Student: The target is a DUF3297 family protein from Comamonas: MTQPTERPALPDHLSIDPRSPHFVAAVFEHDVGIRFNGQERQDVEEYCVSEGWVKVPAGKTLDRKGRPLLMKLKGTVEAYYR

The starting nanobody, numbered sequentially, is: QVQLVESGGGSVQAGGSLRLSCAASGNTIIIAIMGWFRQAPGKEREGVAALNTKSGSTYYADSVKGRFTVSLDNAKNTVYLQMNSLKPEDTALYYCAAALAFRSPEELSASSYRYWGQGTQVTVSA

Predicted starting complex, target first:
């Protein structure tokens, strides 16, 4: 199918981790952007708009499964389709 | 996790052509942009070309416009860099990179890219 699927409403809570209950594959078929405190970020792994946070890598530290440790940053979150 | 594997580098005379390939594997749905970067010895890594995997839009550094073409084979999760009219100045280690969903809009900036390949050498003789 060459046509894009109708864009789903952006979730309040979204994660790039396919094992997360907040992963929504259909959203990632489209180009999604995040502003945090009015600025674009490129290191966001998970967001929640209503609770006002993003999760980002905490430096280069990895967990036991080789995934980055995440830290939560509180602030204003805006998710949008580009 | 996303893995990127480049291939297609080599040596060629000035005026020649090469095609680089970058195969992406793993959780590829979260890739928004595939980019090509290069770094010559003693120089900073620079963006060469990029392709938005969702819209098909392409972006090129001024130094390669008209000579290089980036393209995507969605079925194979593979991006290509066709390099024509090669010059000795194009000699560099070429890297494939992937920018994820939530990316910055700076398509040729290395800071926008999360996953990187190991690089493939391109050498252009005078």
């Amino acid at each position: 199918m060459t046509q894009p699927t109708e864009r789903p409403a952006l979730p309040d809570h979204l994660s790039i981790d396919p094992r997360s209950p907040h992963f929504v594959a259909a959203v990632f078929e489209h180009d999604v952007g995040i502003r945090f405190n009015g600025q674009e970020r490129q290191d966001v792994e998970e967001y929640c708009v209503s609770e006002g946070w993003v999760k980002v890598p905490a430096g280069k530290t990895l967990d036991r499964k080789g995934r980055p440790l995440l830290m939560k940053l509180k602030g204003t979150v805006e998710a949008y389709y580009r | 996790q996303v893995q990127l594997v480049e291939s297609g580098g080599g040596s060629v005379q000035a005026g020649g052509s090469l095609r680089l390939s970058c195969a992406a594997s793993g959780n590829t749905i979260i890739i928004a942009i595939m980019g090509w970067f290069r770094q010559a010895p003693g120089k900073e890594r620079e963006g060469v070309a990029a392709l938005n995997t969702k819209s098909g839009s392409t972006y090129y550094a001024d130094s390669v416009k008209g000579r290089f073409t980036v393209s995507l084979d969605n079925a194979k999760n593979t991006v290509y860099l066709q390099m024509n009219s090669l010059k000795p100045e194009d000699t560099a280690l070429y890297y494939c990179a992937a920018a994820l969903a939530f990316r910055s809009p700076e398509e040729l900036s290395a800071s926008s890219y999360r996953y990187w390949g190991q690089g493939t050498q391109v050498t252009v003789s005078a």

Tutor: All structures and binding changes discussed here are computational predictions rather than experimental observations.

Student: What does round one, N27→D + A32→S + F102→Y on the nanobody, do?

Tutor: It is predicted to diminish binding greatly, leaving no reliable binding position. Originally, N27 hydrogen-bonds to the backbone of target I16, and A32 only grazes target D31. F102 nestles among the target's L14, I16, F28, V32, I34, V44 and Y47. A hydroxyl may be costly in such greasy surroundings, though the replacements aren't tested separately.

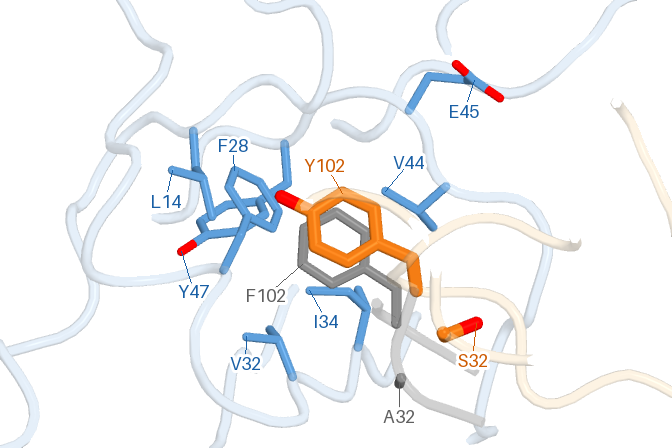
F102→Y and A32→S near target L14, F28, V32 and Y47, with old side chains gray, new ones orange and target residues blue. These views use one predicted model apiece and draw its polar contacts as dashes; some don't hold up in repeat predictions, and the text doesn't count them.

Student: And I30→L + K54→Y + S104→D?

Tutor: This is predicted to diminish binding sharply, with no dependable placement. The parent's K54 hydrogen-bonds to the backbone of target F28 and lies beside acidic E29 and D31, where losing a positive charge may hurt. I30 rests on target I16 and F28, and S104 on Q42, so all three replacements disturb contacts.

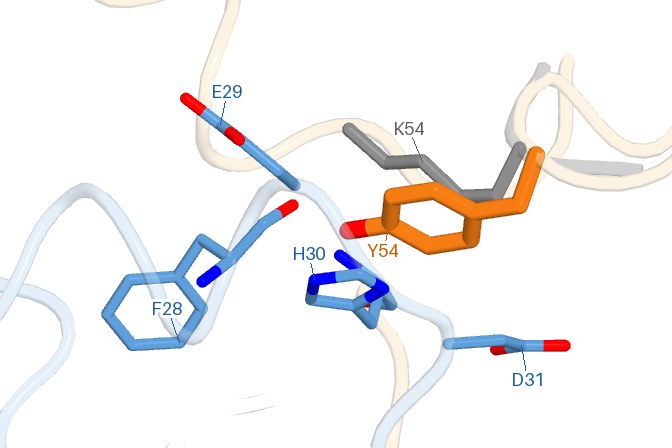
K54→Y, overlaid on the parent's pose, beside target F28, E29, H30 and D31.

Student: What about I30→V + S104→A + E106→D?

Tutor: The trio is predicted to boost binding and becomes the parent. V30 keeps target I16 and F28 and adds F23, suggesting that a smaller branched side chain settles well here. A104 still touches target Q42, while neither residue at 106 makes a lasting contact.

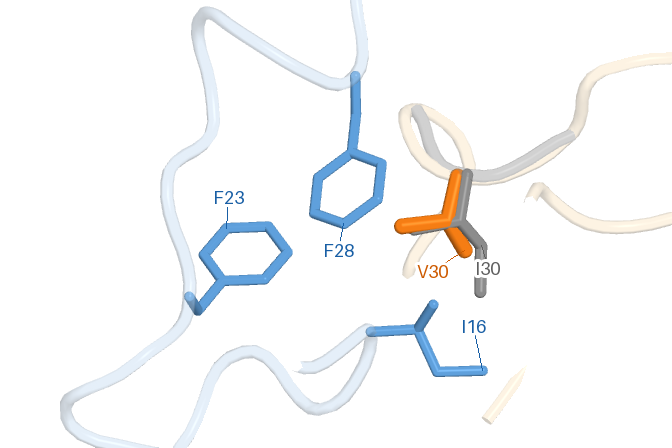
I30→V with target I16, F23 and F28.

Student: How does I29→L + A101→T + S111→Y fare?

Tutor: It is predicted to boost binding, so all three carry forward. L29 adds target F23 to A25 and F28, and T101 reaches V32 as well as F28. Y111 trades a backbone hydrogen bond to target Q42 for packing against it, while A104 loses its hold on Q42. Broader hydrophobic coverage may explain the gain.

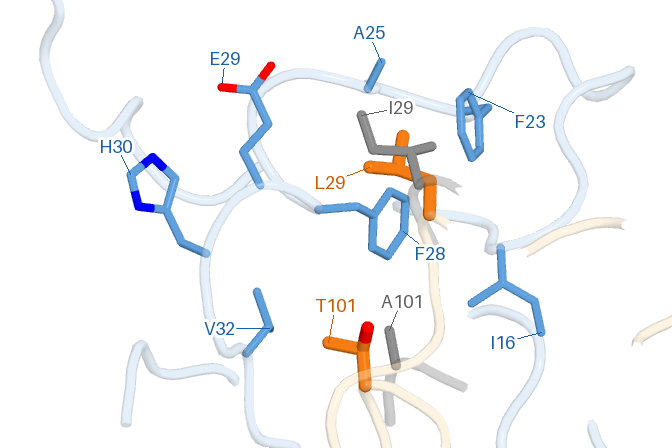
I29→L and A101→T with target F23, A25, F28 and V32.

Student: Next is L29→I + E107→Q + Y111→S.

Tutor: That is predicted to diminish binding substantially. I29 keeps the same three target partners, S111 only brushes target Q42, and position 107 has no steady contact before or after. These small differences don't explain so large a drop.

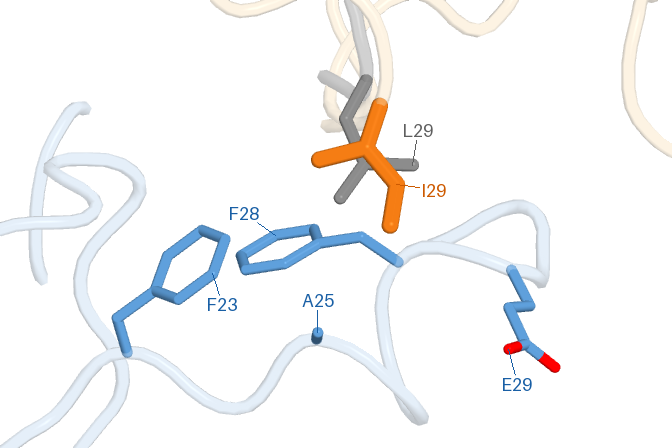
L29→I with target F23, A25 and F28.

Student: And L29→I + T101→A + E107→Q?

Tutor: Again, the change is predicted to diminish binding greatly. I29 holds only target A25, losing F23 and F28, and A101 loses V32. Thinner packing may contribute, but both this round and the previous one also remove the nanobody's charge at 107.

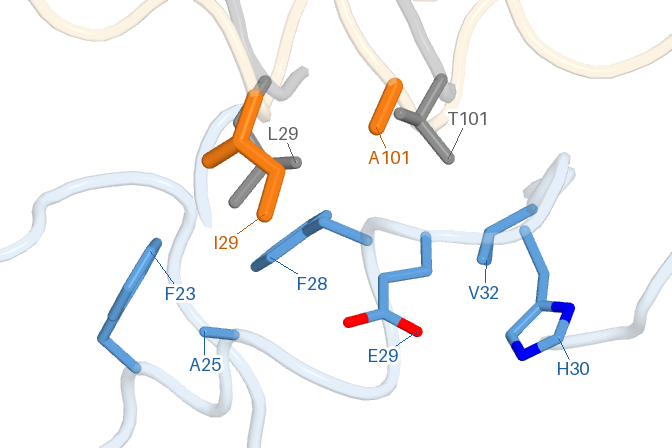
L29→I and T101→A with target F23, A25, F28 and V32.

Student: What happens with N52→Q + R103→K + P105→S?

Tutor: They are predicted to diminish binding severely, and the complex becomes uncertain. In the parent, N52 hydrogen-bonds to target D31, R103 forms a salt bridge with it, and P105 touches target E40. Glutamine and lysine keep similar chemistry but change the reach, so D31 may need precisely placed partners. Losing proline could also loosen the loop.

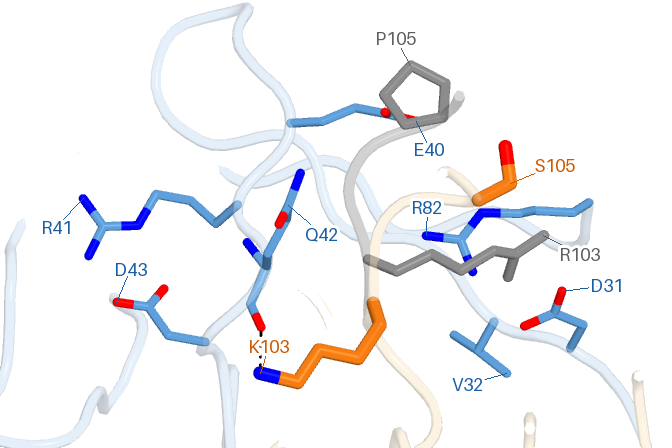
R103→K and P105→S near target D31, E40, Q42 and R82.

Student: How about V30→M + N52→H + T101→H?

Tutor: This set is predicted to diminish binding heavily, with no trustworthy arrangement. The parent's V30 and T101 both lean on target F28, and larger residues may crowd it. Histidine may also miss N52's hydrogen bond to target D31.

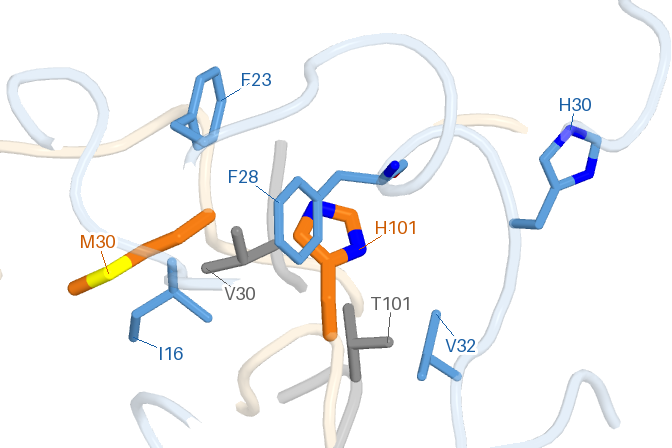
T101→H and V30→M near target I16, F28 and V32.

Student: And T101→E + R103→W + Y113→H?

Tutor: These are predicted to diminish binding greatly, and no clear pose emerges. Tryptophan cannot make R103's salt bridge to target D31, and glutamate puts a charge where T101 meets target F28 and V32. Y113 only skims target Q42, making it a less obvious suspect.

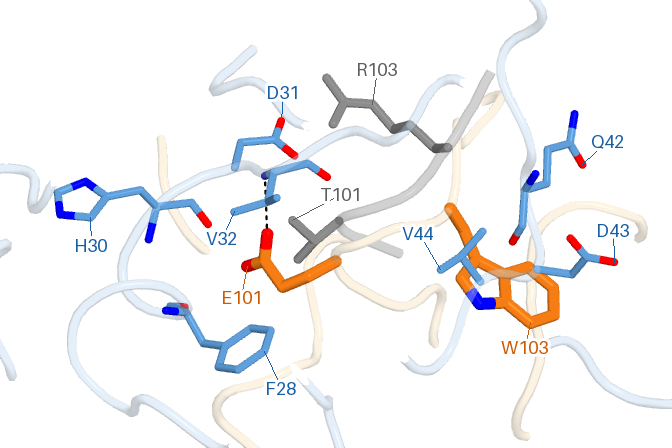
R103→W and T101→E near target F28, D31 and V32.

Student: What does A104→N + Y113→W + R114→K do?

Tutor: It is predicted to diminish binding markedly. N104 rests against target Q42, which A104 only grazes, W113 loses tyrosine's faint contact there, and K114 preserves the salt bridge to target E45. The contacts leave the size of the loss unexplained.

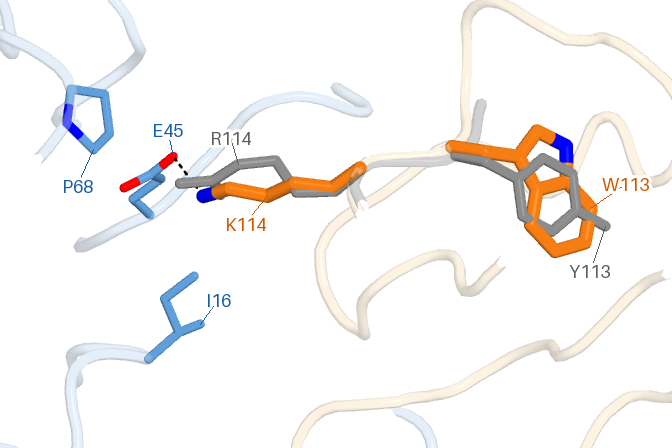
R114→K and Y113→W, with the parent overlaid on the new pose, near target I16, E45 and P68.

Student: Then L29→Y + F102→Q + R114→N?

Tutor: Together they are predicted to diminish binding drastically, leaving the placement unresolved. Polar glutamine replaces the ring filling the target's hydrophobic pocket, and asparagine gives up the salt bridge to target E45. Tyrosine may also be too bulky where L29 meets target F23, A25 and F28.

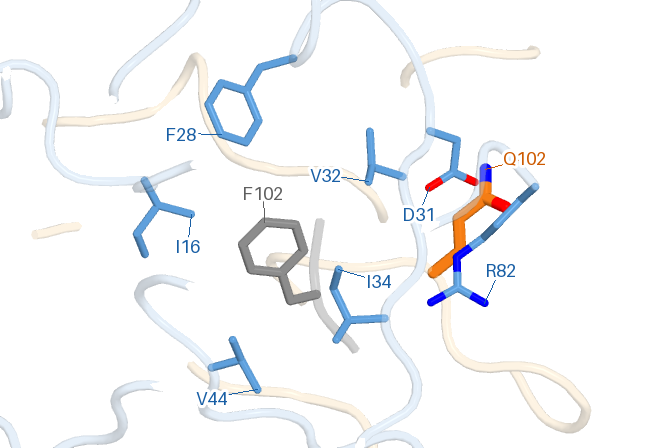
F102→Q, overlaid on the parent's pose, among target I16, F28, V32, I34 and V44.

Student: What about N27→L + N52→R + R114→N?

Tutor: That combination is predicted to diminish binding steeply, without a credible pose. Leucine's side chain cannot hydrogen-bond to the backbone of target I16, and the bridge to target E45 goes too. Arginine complements target D31 in charge but may be too long for N52's place.

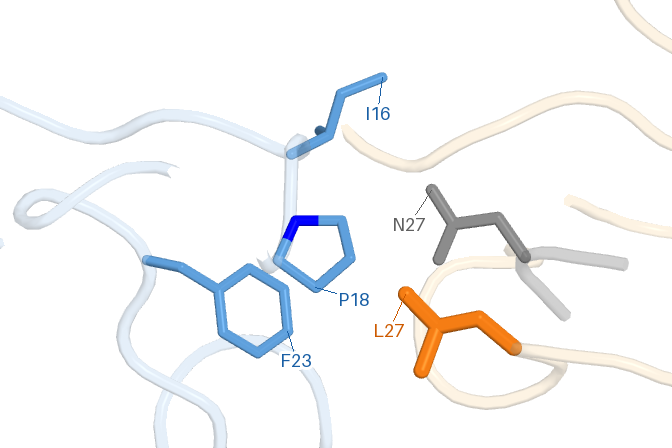
N27→L beside target I16, P18 and F23.

Student: And V30→S + T101→A + Y111→S?

Tutor: Shrinking all three is predicted to diminish binding greatly, with no settled complex. The parent's V30 covers target I16 and F28, T101 covers F28 and V32, and Y111 touches Q42. The starting design already has A101 and S111, which casts suspicion on the polar serine at 30.

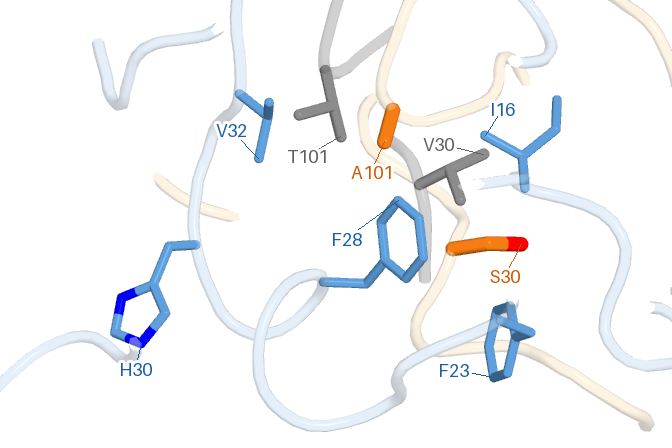
T101→A and V30→S near target I16, F28 and V32.

Student: How does L29→I + D106→E + Y111→S compare?

Tutor: It is predicted to leave binding about unchanged, so the parent stays. I29 keeps L29's partners, S111 just brushes target Q42, and 106 still has no steady contact. K54 gains target E29, and T101 gains a backbone hydrogen bond to target R82. Round five shares the replacements at 29 and 111, so E107→Q probably drives that earlier loss.

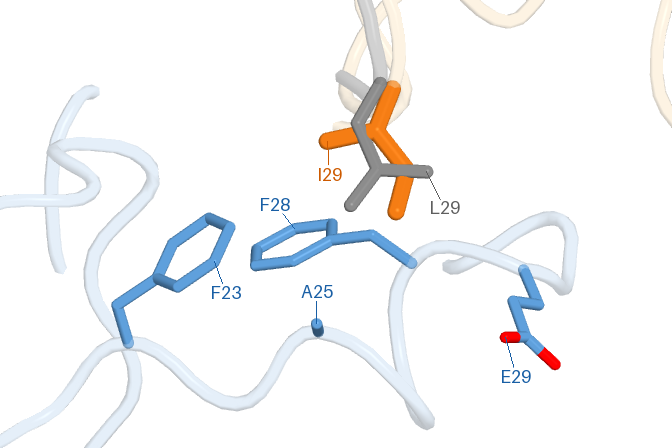
L29→I beside target F23, A25, F28 and E29.

Student: What of N27→Q + L29→P + R103→Y?

Tutor: They are predicted to diminish binding strongly, and the pose is unreliable. Tyrosine forfeits the salt bridge to target D31, glutamine may overshoot N27's hydrogen bond to target I16, and proline may distort the loop where L29 lies against target F28.

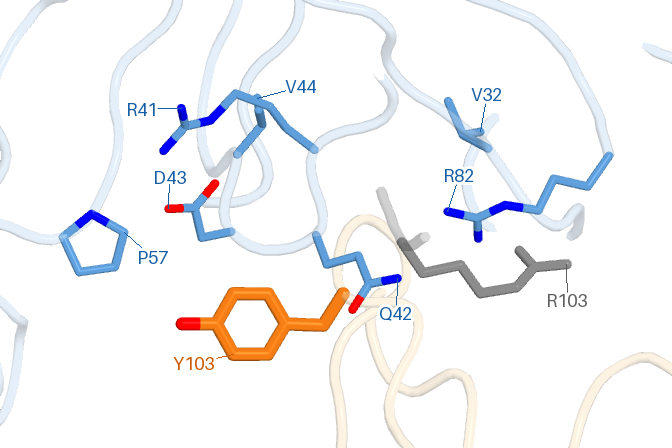
R103→Y near target V32, Q42, D43 and R82.

Student: And L29→I + I33→E + Y111→S?

Tutor: This is predicted to boost binding and becomes the parent. I29 retains target F23, A25 and F28, while S111 only grazes Q42. Elsewhere, K54 gains target E29, L100 gains I16 and A104 gains E40, while R103 stops packing against R82. Comparison with round fourteen points to I33→E, but neither residue at 33 steadily touches the target, so any effect is probably indirect.

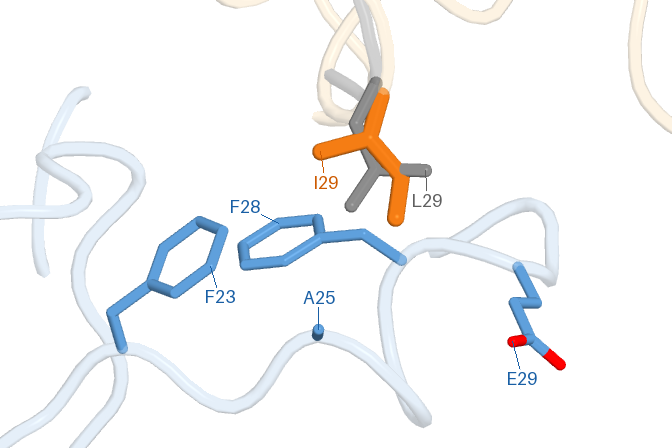
L29→I against target F23, A25 and F28.

Student: Which design is best overall?

Tutor: That one, which is predicted to boost binding greatly over the start. It carries I30→V + I33→E + A101→T + S104→A + E106→D: QVQLVESGGGSVQAGGSLRLSCAASGNTIVIAEMGWFRQAPGKEREGVAALNTKSGSTYYADSVKGRFTVSLDNAKNTVYLQMNSLKPEDTALYYCAAALTFRAPDELSASSYRYWGQGTQVTVSA

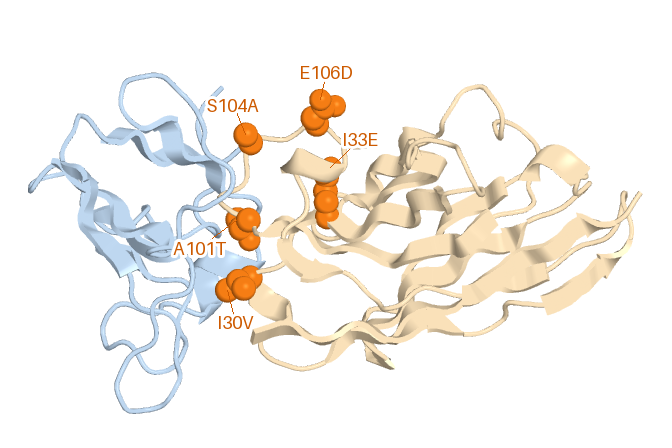
The final complex, with the target pale blue, the nanobody pale orange and side chains differing from the start as orange spheres.

Student: So what does this target want from a binder?

Tutor: The predictions favor a hydrophobic core: F102 in the pocket lined by target L14, I16, F28, V32, I34, V44 and Y47, flanked by isoleucine or leucine at 29, valine at 30 and threonine at 101. Around it, they favor N27 bonding to the backbone of target I16, N52 and R103 engaging target D31, K54 beside target F28 and E29, and R114 pairing with target E45. Small A104 suits the target's E40 to Q42 loop, and glutamates at binder positions 33 and 107 appear helpful despite lacking steady contacts.

They disfavor polar groups at 102, bulky residues at 29, 30 and 101, and even conservative swaps of the polar anchors. Since replacements always come in threes, these preferences for individual positions remain inferences.